User: The target is the copper chaperone PCu(A)C from Acidisphaera, and the binder is a nanobody, numbered sequentially along its chain. How does the starting design sit?

Target: MTVRPRFRQVRGRAARALFATGAAALIGTAALAAEPGLTVTDGWLRVIIAGRPAAGYFTVRNDGATPRVLNGARSPACGSLMLHRSTEAGGQERMEMVATATVPAHGTLRFTPGDYHLMCMQPTAAVRPGAKVPVTLTFADGGTVSGNFMVRGAKGQ

Starting binder: DVQLVESGGGLVQAGGSLRLSCAASGFTSSNSDDYWGRQAPGKGREWVSGISWSGSLTAYASSVKGRFTISRDNAKNTLYLQMNNLKPEDTALYYCVKLTQEYLNRGGDPIFYLYWGQGTQVTVSS

A model of the two together, with the target as the first chain:
Amino acid sequence: MTVRPRFRQVRGRAARALFATGAAALIGTAALAAEPGLTVTDGWLRVIIAGRPAAGYFTVRNDGATPRVLNGARSPACGSLMLHRSTEAGGQERMEMVATATVPAHGTLRFTPGDYHLMCMQPTAAVRPGAKVPVTLTFADGGTVSGNFMVRGAKGQ
Amino acid sequence: DVQLVESGGGLVQAGGSLRLSCAASGFTSSNSDDYWGRQAPGKGREWVSGISWSGSLTAYASSVKGRFTISRDNAKNTLYLQMNNLKPEDTALYYCVKLTQEYLNRGGDPIFYLYWGQGTQVTVSS
Repeated sequence: MTVRPRFRQVRGRAARALFATGAAALIGTAALAAEPGLTVTDGWLRVIIAGRPAAGYFTVRNDGATPRVLNGARSPACGSLMLHRSTEAGGQERMEMVATATVPAHGTLRFTPGDYHLMCMQPTAAVRPGAKVPVTLTFADGGTVSGNFMVRGAKGQ
Repeated sequence: DVQLVESGGGLVQAGGSLRLSCAASGFTSSNSDDYWGRQAPGKGREWVSGISWSGSLTAYASSVKGRFTISRDNAKNTLYLQMNNLKPEDTALYYCVKLTQEYLNRGGDPIFYLYWGQGTQVTVSS
């Protein structure tokens, strides 16, 4: 006559329950390691004449393993916010609309005077020197990144 | 005196086509990026399409891509929008926009100017 069946059930269940609960919680937390994403920094808008289009500049960093294709931007402070690039051709500076700009994997893309810029068309009264305005960058894969852009006047104030 | 005049709007049945034109006059140069915008009843203005001054690059809002085609004839100072497979949600006042720039000094940022037409009405019946 053995009472071994009841003794096995009690020991096995208690020991496994304690280990499984603790291990599952820790494993779940570690599995959510953040994928490096997009970061926008140094965002600003240049207003030379109030109410007319303003140029926007920024740096975006892509910490991910694949290139990201910037294909748009938006702000509640702009009637539209479009991608442009300044170039020199035939001894003349000119501005042209562009469809996209690529942020390299593990790299950066800079929107700077004389090169890529955003064009804020029909800026609202919120676009004034000293203010900050929200800007969202949109990507071909559906991703977005946002930042507050500092508005500067003609002389950098 | 600068002027932008749109034409070619009208009433069209869903699935139909229209060709809009925008005649520009009084501008000293064709070196401008040109755009079509629209404003639906009770809504703000939205950008529909744009074309670089050379005509080499075009862009479209996602809602019209594949259905609308922007083009320009710089010799005639005219901007066009071919609209195919029209939908009731395309109902709007369509206006052309000319974006110009002026450089006050070498190497400085330009001043940007927007010029707007009065628009032409497009109404798409279901």

Reply: It covers a methionine-rich stretch of strands. In the binder's CDR3 loop, L99, F112 and L114 share a hydrophobic patch formed by target P53, M95, M119 and M121, while D109 pairs with target R46. In CDR1, D33 and Y35 hydrogen-bond to target H84, and CDR2 lies along target R94 to V98. All structures and outcomes here come from computation, not from an assay.

User: For the first step, do S56H, D109E and F112M leave the target bound more firmly?

Reply: No, less firmly, according to the prediction. Binder F112 was nestled against target P53, M95 and M119, D109 held the salt bridge, and S56 only grazed target E96. The variant cannot be placed reliably. Losing the aromatic ring may matter, but the three changes cannot be separated.

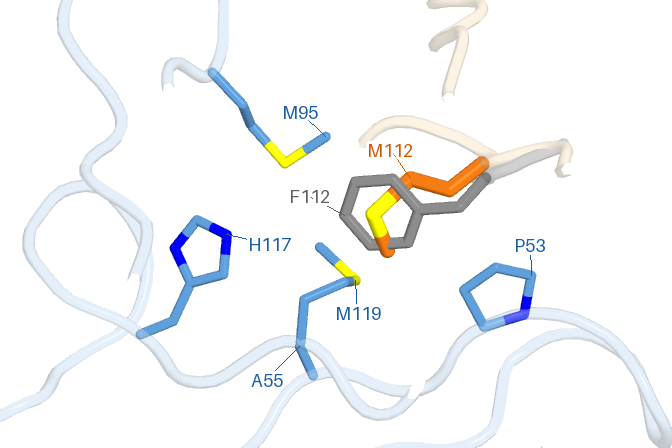
Binder F112M beside target P53, M95 and M119, with the old side chain gray, the new one orange and target residues blue. Each close-up shows one of several predicted models, with close polar atoms joined by dashes; some don't hold up in repeat predictions, and the text doesn't count them.

User: State how A59R, L99E and G108I alter the interaction.

Reply: The predicted interaction is diminished, and no dependable pose emerges. Binder A59 rested on target M97, L99 touched target M95 and M119, and G108 brushed target E93. Putting charges against methionines is a plausible cost, though isoleucine could also restrict a loop that glycine kept flexible.

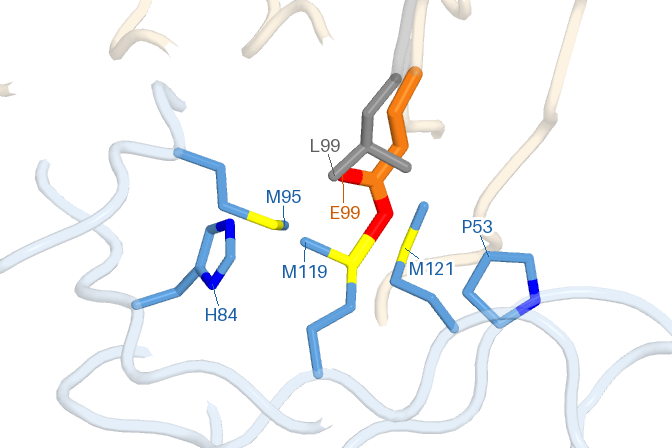
Binder L99E among target P53, H84, M95, M119 and M121.

User: How do D33Y, S52I and S54N alter recognition of the target?

Reply: Modelled recognition worsens, so the starting design remains the current lead. Binder D33 hydrogen-bonded to target H84 and the M97 backbone, and both CDR2 serines sat near target E96. Bulkier groups may fit this polar spot poorly, but the new arrangement is too uncertain to tell.

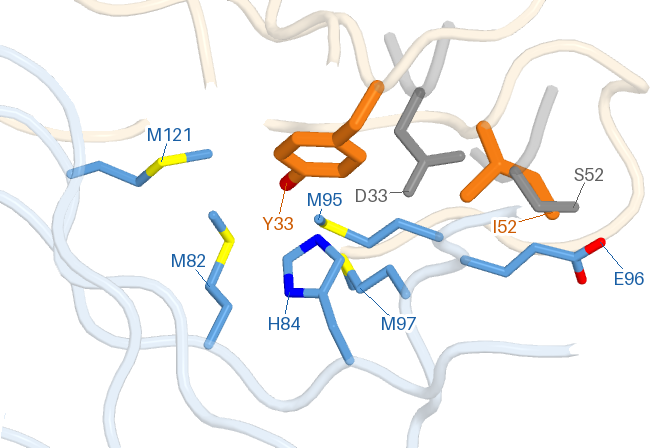
Binder D33Y and S52I near target H84, E96 and M97.

User: Does L114D reduce affinity for the target?

Reply: No, it raises predicted affinity and is carried forward. The aspartate keeps leucine's contacts with target P53 and M121 and adds a hydrogen bond to the target's Q122 backbone. Binder framework residue R45 also bonds to that glutamine. Position 114 seems to lie at the rim of the hydrophobic patch, where a carboxylate can find polar partners.

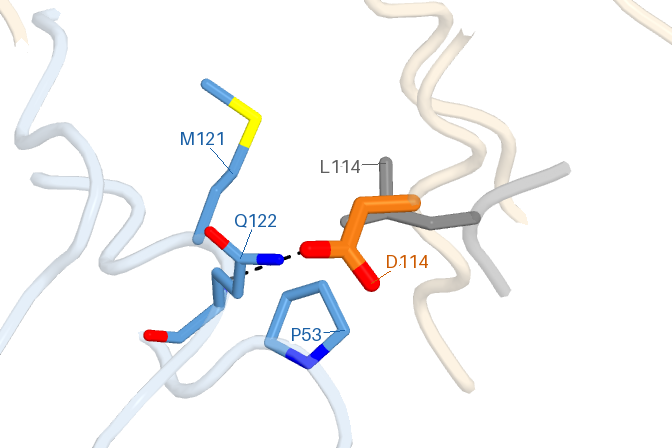
Binder L114D with target P53, M121 and Q122.

User: How does a variant with D33Y and Y35W compare with the current lead?

Reply: It falls short in computed affinity. Both new CDR1 rings touch the target, but the hydrogen bonds to target H84 and the M97 backbone disappear. Binder D114 also trades its bond to target Q122 for a salt bridge with target R52. Extra bulk apparently does not repay what is lost.

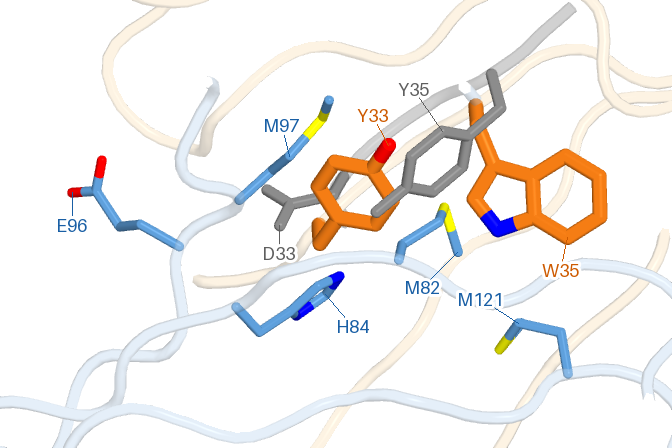
Binder D33Y and Y35W beside target M82, H84, M97 and M121.

User: Do D33N, W53F and L99F give a firmer hold than the current lead?

Reply: No, the predicted hold is about as firm, and they are not kept. Binder N33 bonds to the backbone of target M95 instead of M97. Binder F53 loses tryptophan's contacts with target R94 and E96, while F99 keeps leucine's partners and adds target M95. Gains and losses may cancel, or each change may be mild.

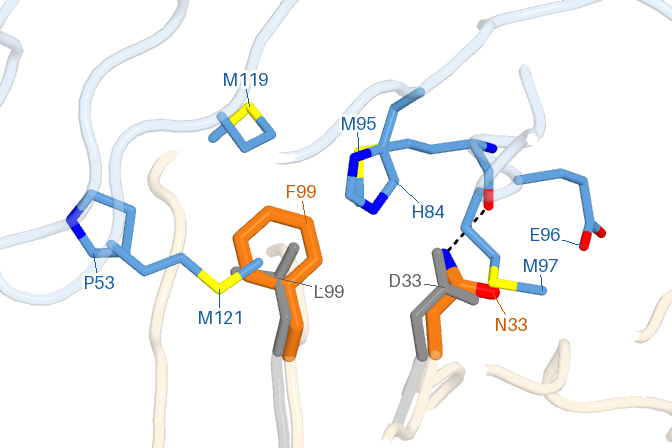
Binder L99F and D33N with target H84, M95, E96 and M119.

User: State how L99Q alone alters the interaction.

Reply: The computed interaction is diminished. In the current lead, binder L99 fits against target P53, H84, M119 and M121, whereas glutamine retains only the methionines. This single change suggests that a polar amide suits the largely hydrophobic patch less well than leucine.

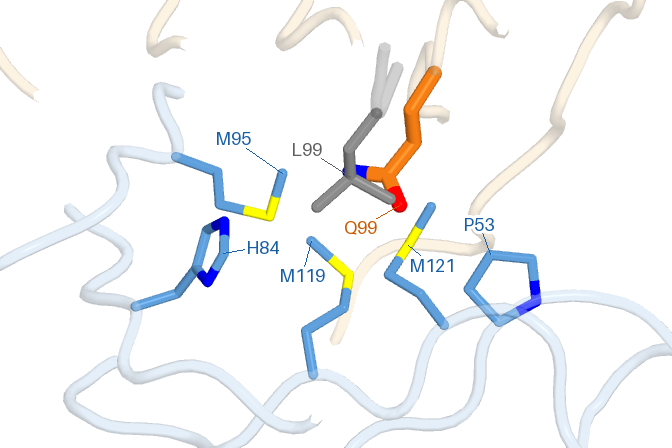
Binder L99Q amid target P53, H84, M119 and M121.

User: How does S54R alter recognition?

Reply: Predicted recognition is essentially unchanged, so serine stays. This CDR2 position swaps a hydrogen bond to target E96 for a salt bridge with the same residue. The charge pair may gain little once arginine sheds water and gives up its flexibility.

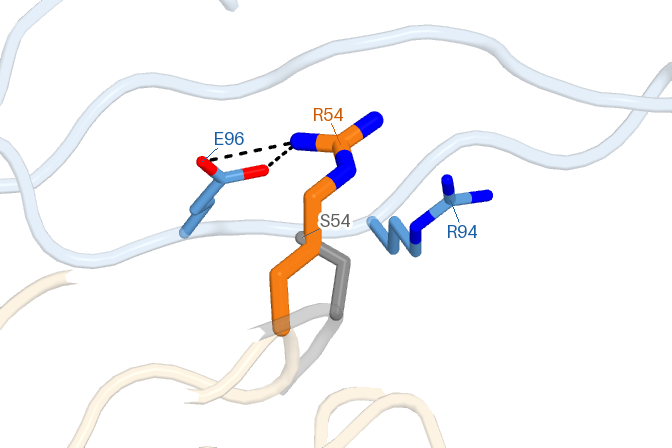
Binder S54R next to target R94 and E96.

User: Does L99W reduce affinity?

Reply: Yes, it reduces predicted affinity. Tryptophan reaches target M95 but leaves target P53. Meanwhile, binder Y35 loses contact with target M97 and M121, and binder W53 no longer rests against target E96. Since phenylalanine was tolerated alongside other changes, the larger ring may exceed the available room.

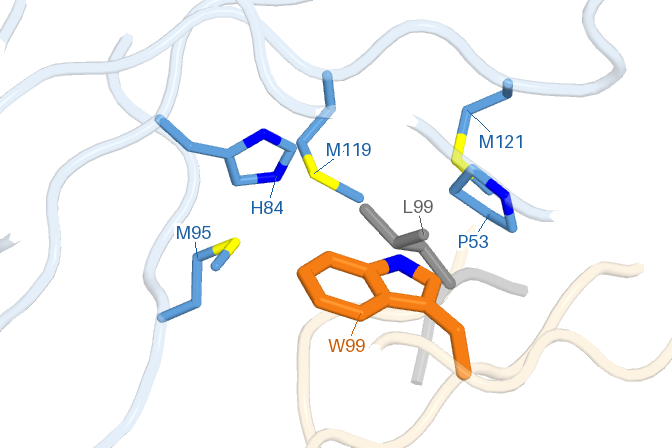
Binder L99W among target P53, H84, M95, M119 and M121.

User: How does the S52Q and T100S variant compare with the current lead?

Reply: It matches it closely in expected affinity and is not adopted. Binder Q52 preserves serine's hydrogen bond to target E96 and extends to target M97, bonding to its backbone. Binder position 100 stays clear of the target either way. The added contacts bring no evident benefit.

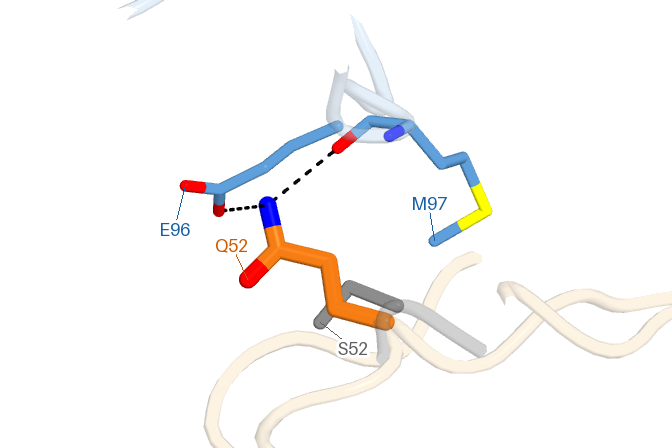
Binder S52Q beside target E96 and M97.

User: Is the target bound more firmly with S52I and F112L?

Reply: No, far less firmly in the prediction, with no trustworthy placement of the binder. Isoleucine cannot make serine's side-chain hydrogen bond to target E96, and leucine offers target P53, M95 and M119 less surface than phenylalanine. Both positions featured in earlier setbacks, but neither is tested alone.

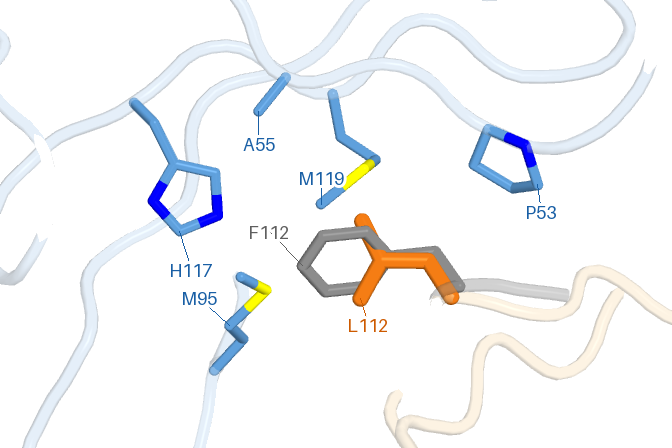
Binder F112L with target P53, A55, M95, H117 and M119.

User: State how L57I and G107Y alter the interaction.

Reply: The modelled interaction is enhanced, and both join L114D in the current lead. In CDR2, L57 touched target M97, while I57 spans target E96, M97 and V98. In CDR3, Y107 just skims target K155, where glycine had no lasting contact. Broader packing or a less flexible loop could explain the gain.

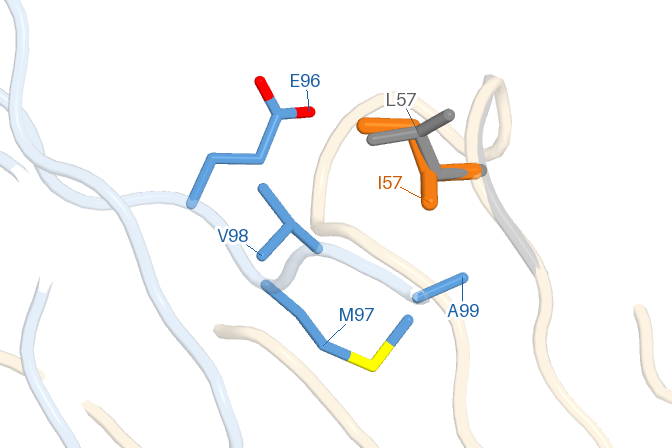
Binder L57I along target E96, M97, V98 and A99.

User: What do Q101G and Y113F do to recognition?

Reply: Recognition is predicted to worsen. Binder Q101 lay against target M95 and bonded to its backbone, and glycine does neither. The ring at binder position 113 moves from target R52 to I49. Either CDR3 change could be responsible.

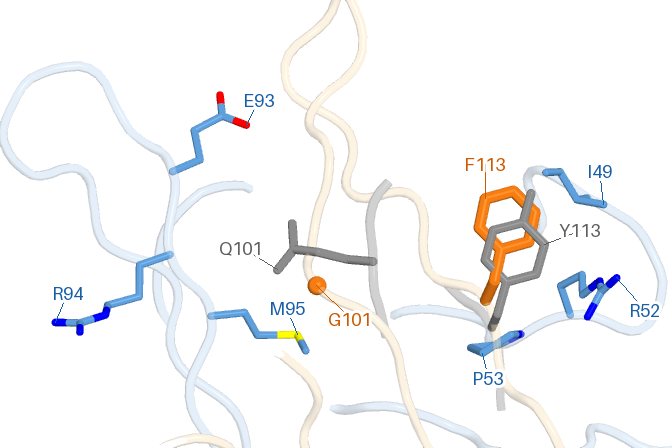
Binder Y113F and Q101G near target I49, R52 and M95.

User: Do D33R, G50M and V97M reduce affinity?

Reply: Yes, computed affinity drops, and the binder shifts. Its R33 gives up aspartate's bonds to target H84 and the M97 backbone for one to the target's M95 backbone. The new methionines at binder positions 50 and 97 press against target M97 and M121 respectively, which were only grazed before. Charge reversal or added bulk may unsettle the fit.

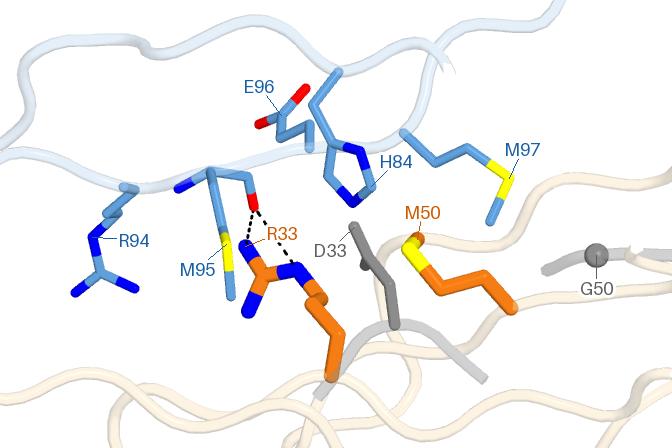
Binder D33R and G50M beside target H84, M95, E96 and M97.

User: How does Y35F with the reversion I57L compare with the current lead?

Reply: It is about level in predicted affinity, so neither is kept. Binder position 35 switches from target M121 to M82, and position 57 trades target E96 for A99. This hints that isoleucine is not essential to the earlier gain, although Y35F could mask a difference.

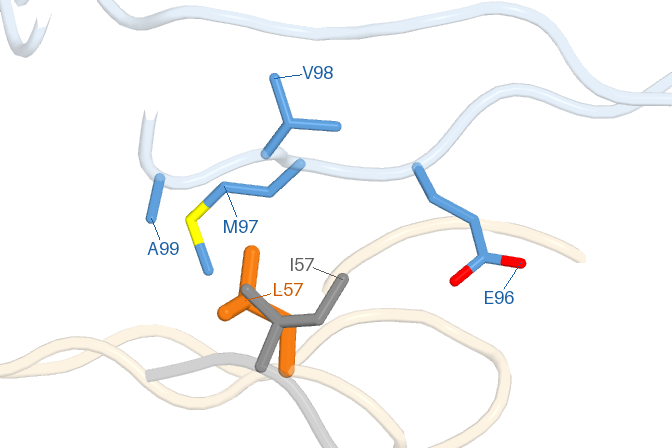
Binder I57L along target E96, M97, V98 and A99.

User: Do S29F, W53S and Q101G leave the target bound more firmly?

Reply: Yes, more firmly by prediction, and all three are kept. Binder position 29 remains off the interface, S53 only brushes target R94 where tryptophan lay on R94 and E96, and G101 loses the bond to target M95. The binder repositions, bringing its framework E46 and W47 against target Q122 and S80, but also its R45 near the like-charged target R52.

The local losses do not explain the improvement. Smaller side chains may allow a better overall fit, although Q101G also appeared in a step that fared worse.

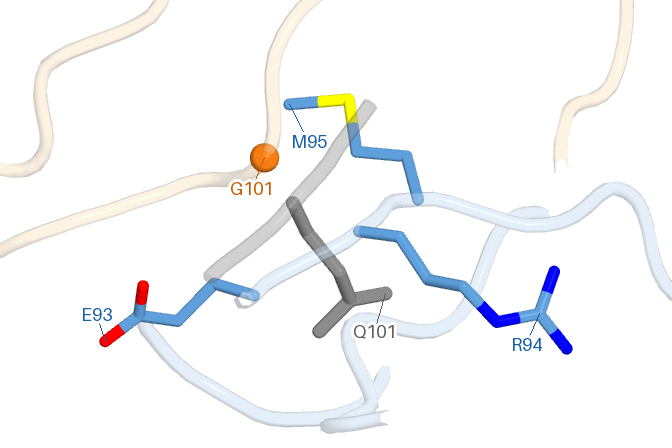
Binder Q101G near target E93, R94 and M95, with the old binder laid onto the new pose.

User: Which design is best overall?

Reply: The one carrying S29F, W53S, L57I, Q101G, G107Y and L114D. It is predicted to bind far better than the start, with moderate confidence in its interface.

Final binder: DVQLVESGGGLVQAGGSLRLSCAASGFTFSNSDDYWGRQAPGKGREWVSGISSSGSITAYASSVKGRFTISRDNAKNTLYLQMNNLKPEDTALYYCVKLTGEYLNRYGDPIFYDYWGQGTQVTVSS

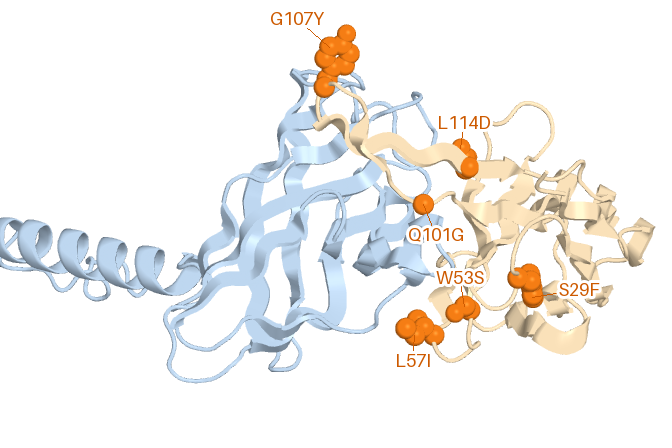
The whole final complex, with the target pale blue, the binder pale orange and side chains that differ from the start as orange spheres.

User: What does this target want from a binder?

Reply: The predictions favor a hydrophobic centre with a polar rim. Binder L99 and F112 cover target P53, M95 and M119. Position 99 suits leucine and perhaps phenylalanine, while the case for an aromatic ring at 112 rests on combined changes. Aspartate at 114 is the one isolated gain, and it ends up paired with target R52.

Around them, binder D33 bonds to the target's M97 backbone, Y35 bonds to target H84, W47 covers target M82, and I57 lies along target M97 to A99. In the final pose, binder E102 also bonds to target Y57 and S86, and binder P110 meets target W44, though neither is varied.

The predictions favor keeping binder position 33 small and polar, and avoiding glutamine, tryptophan and probably charge at 99. Less certainly, they argue against isoleucine at 52 or replacing F112. Extra contacts in CDR2 bring no dependable gain, so each change is best judged by how the whole binder sits.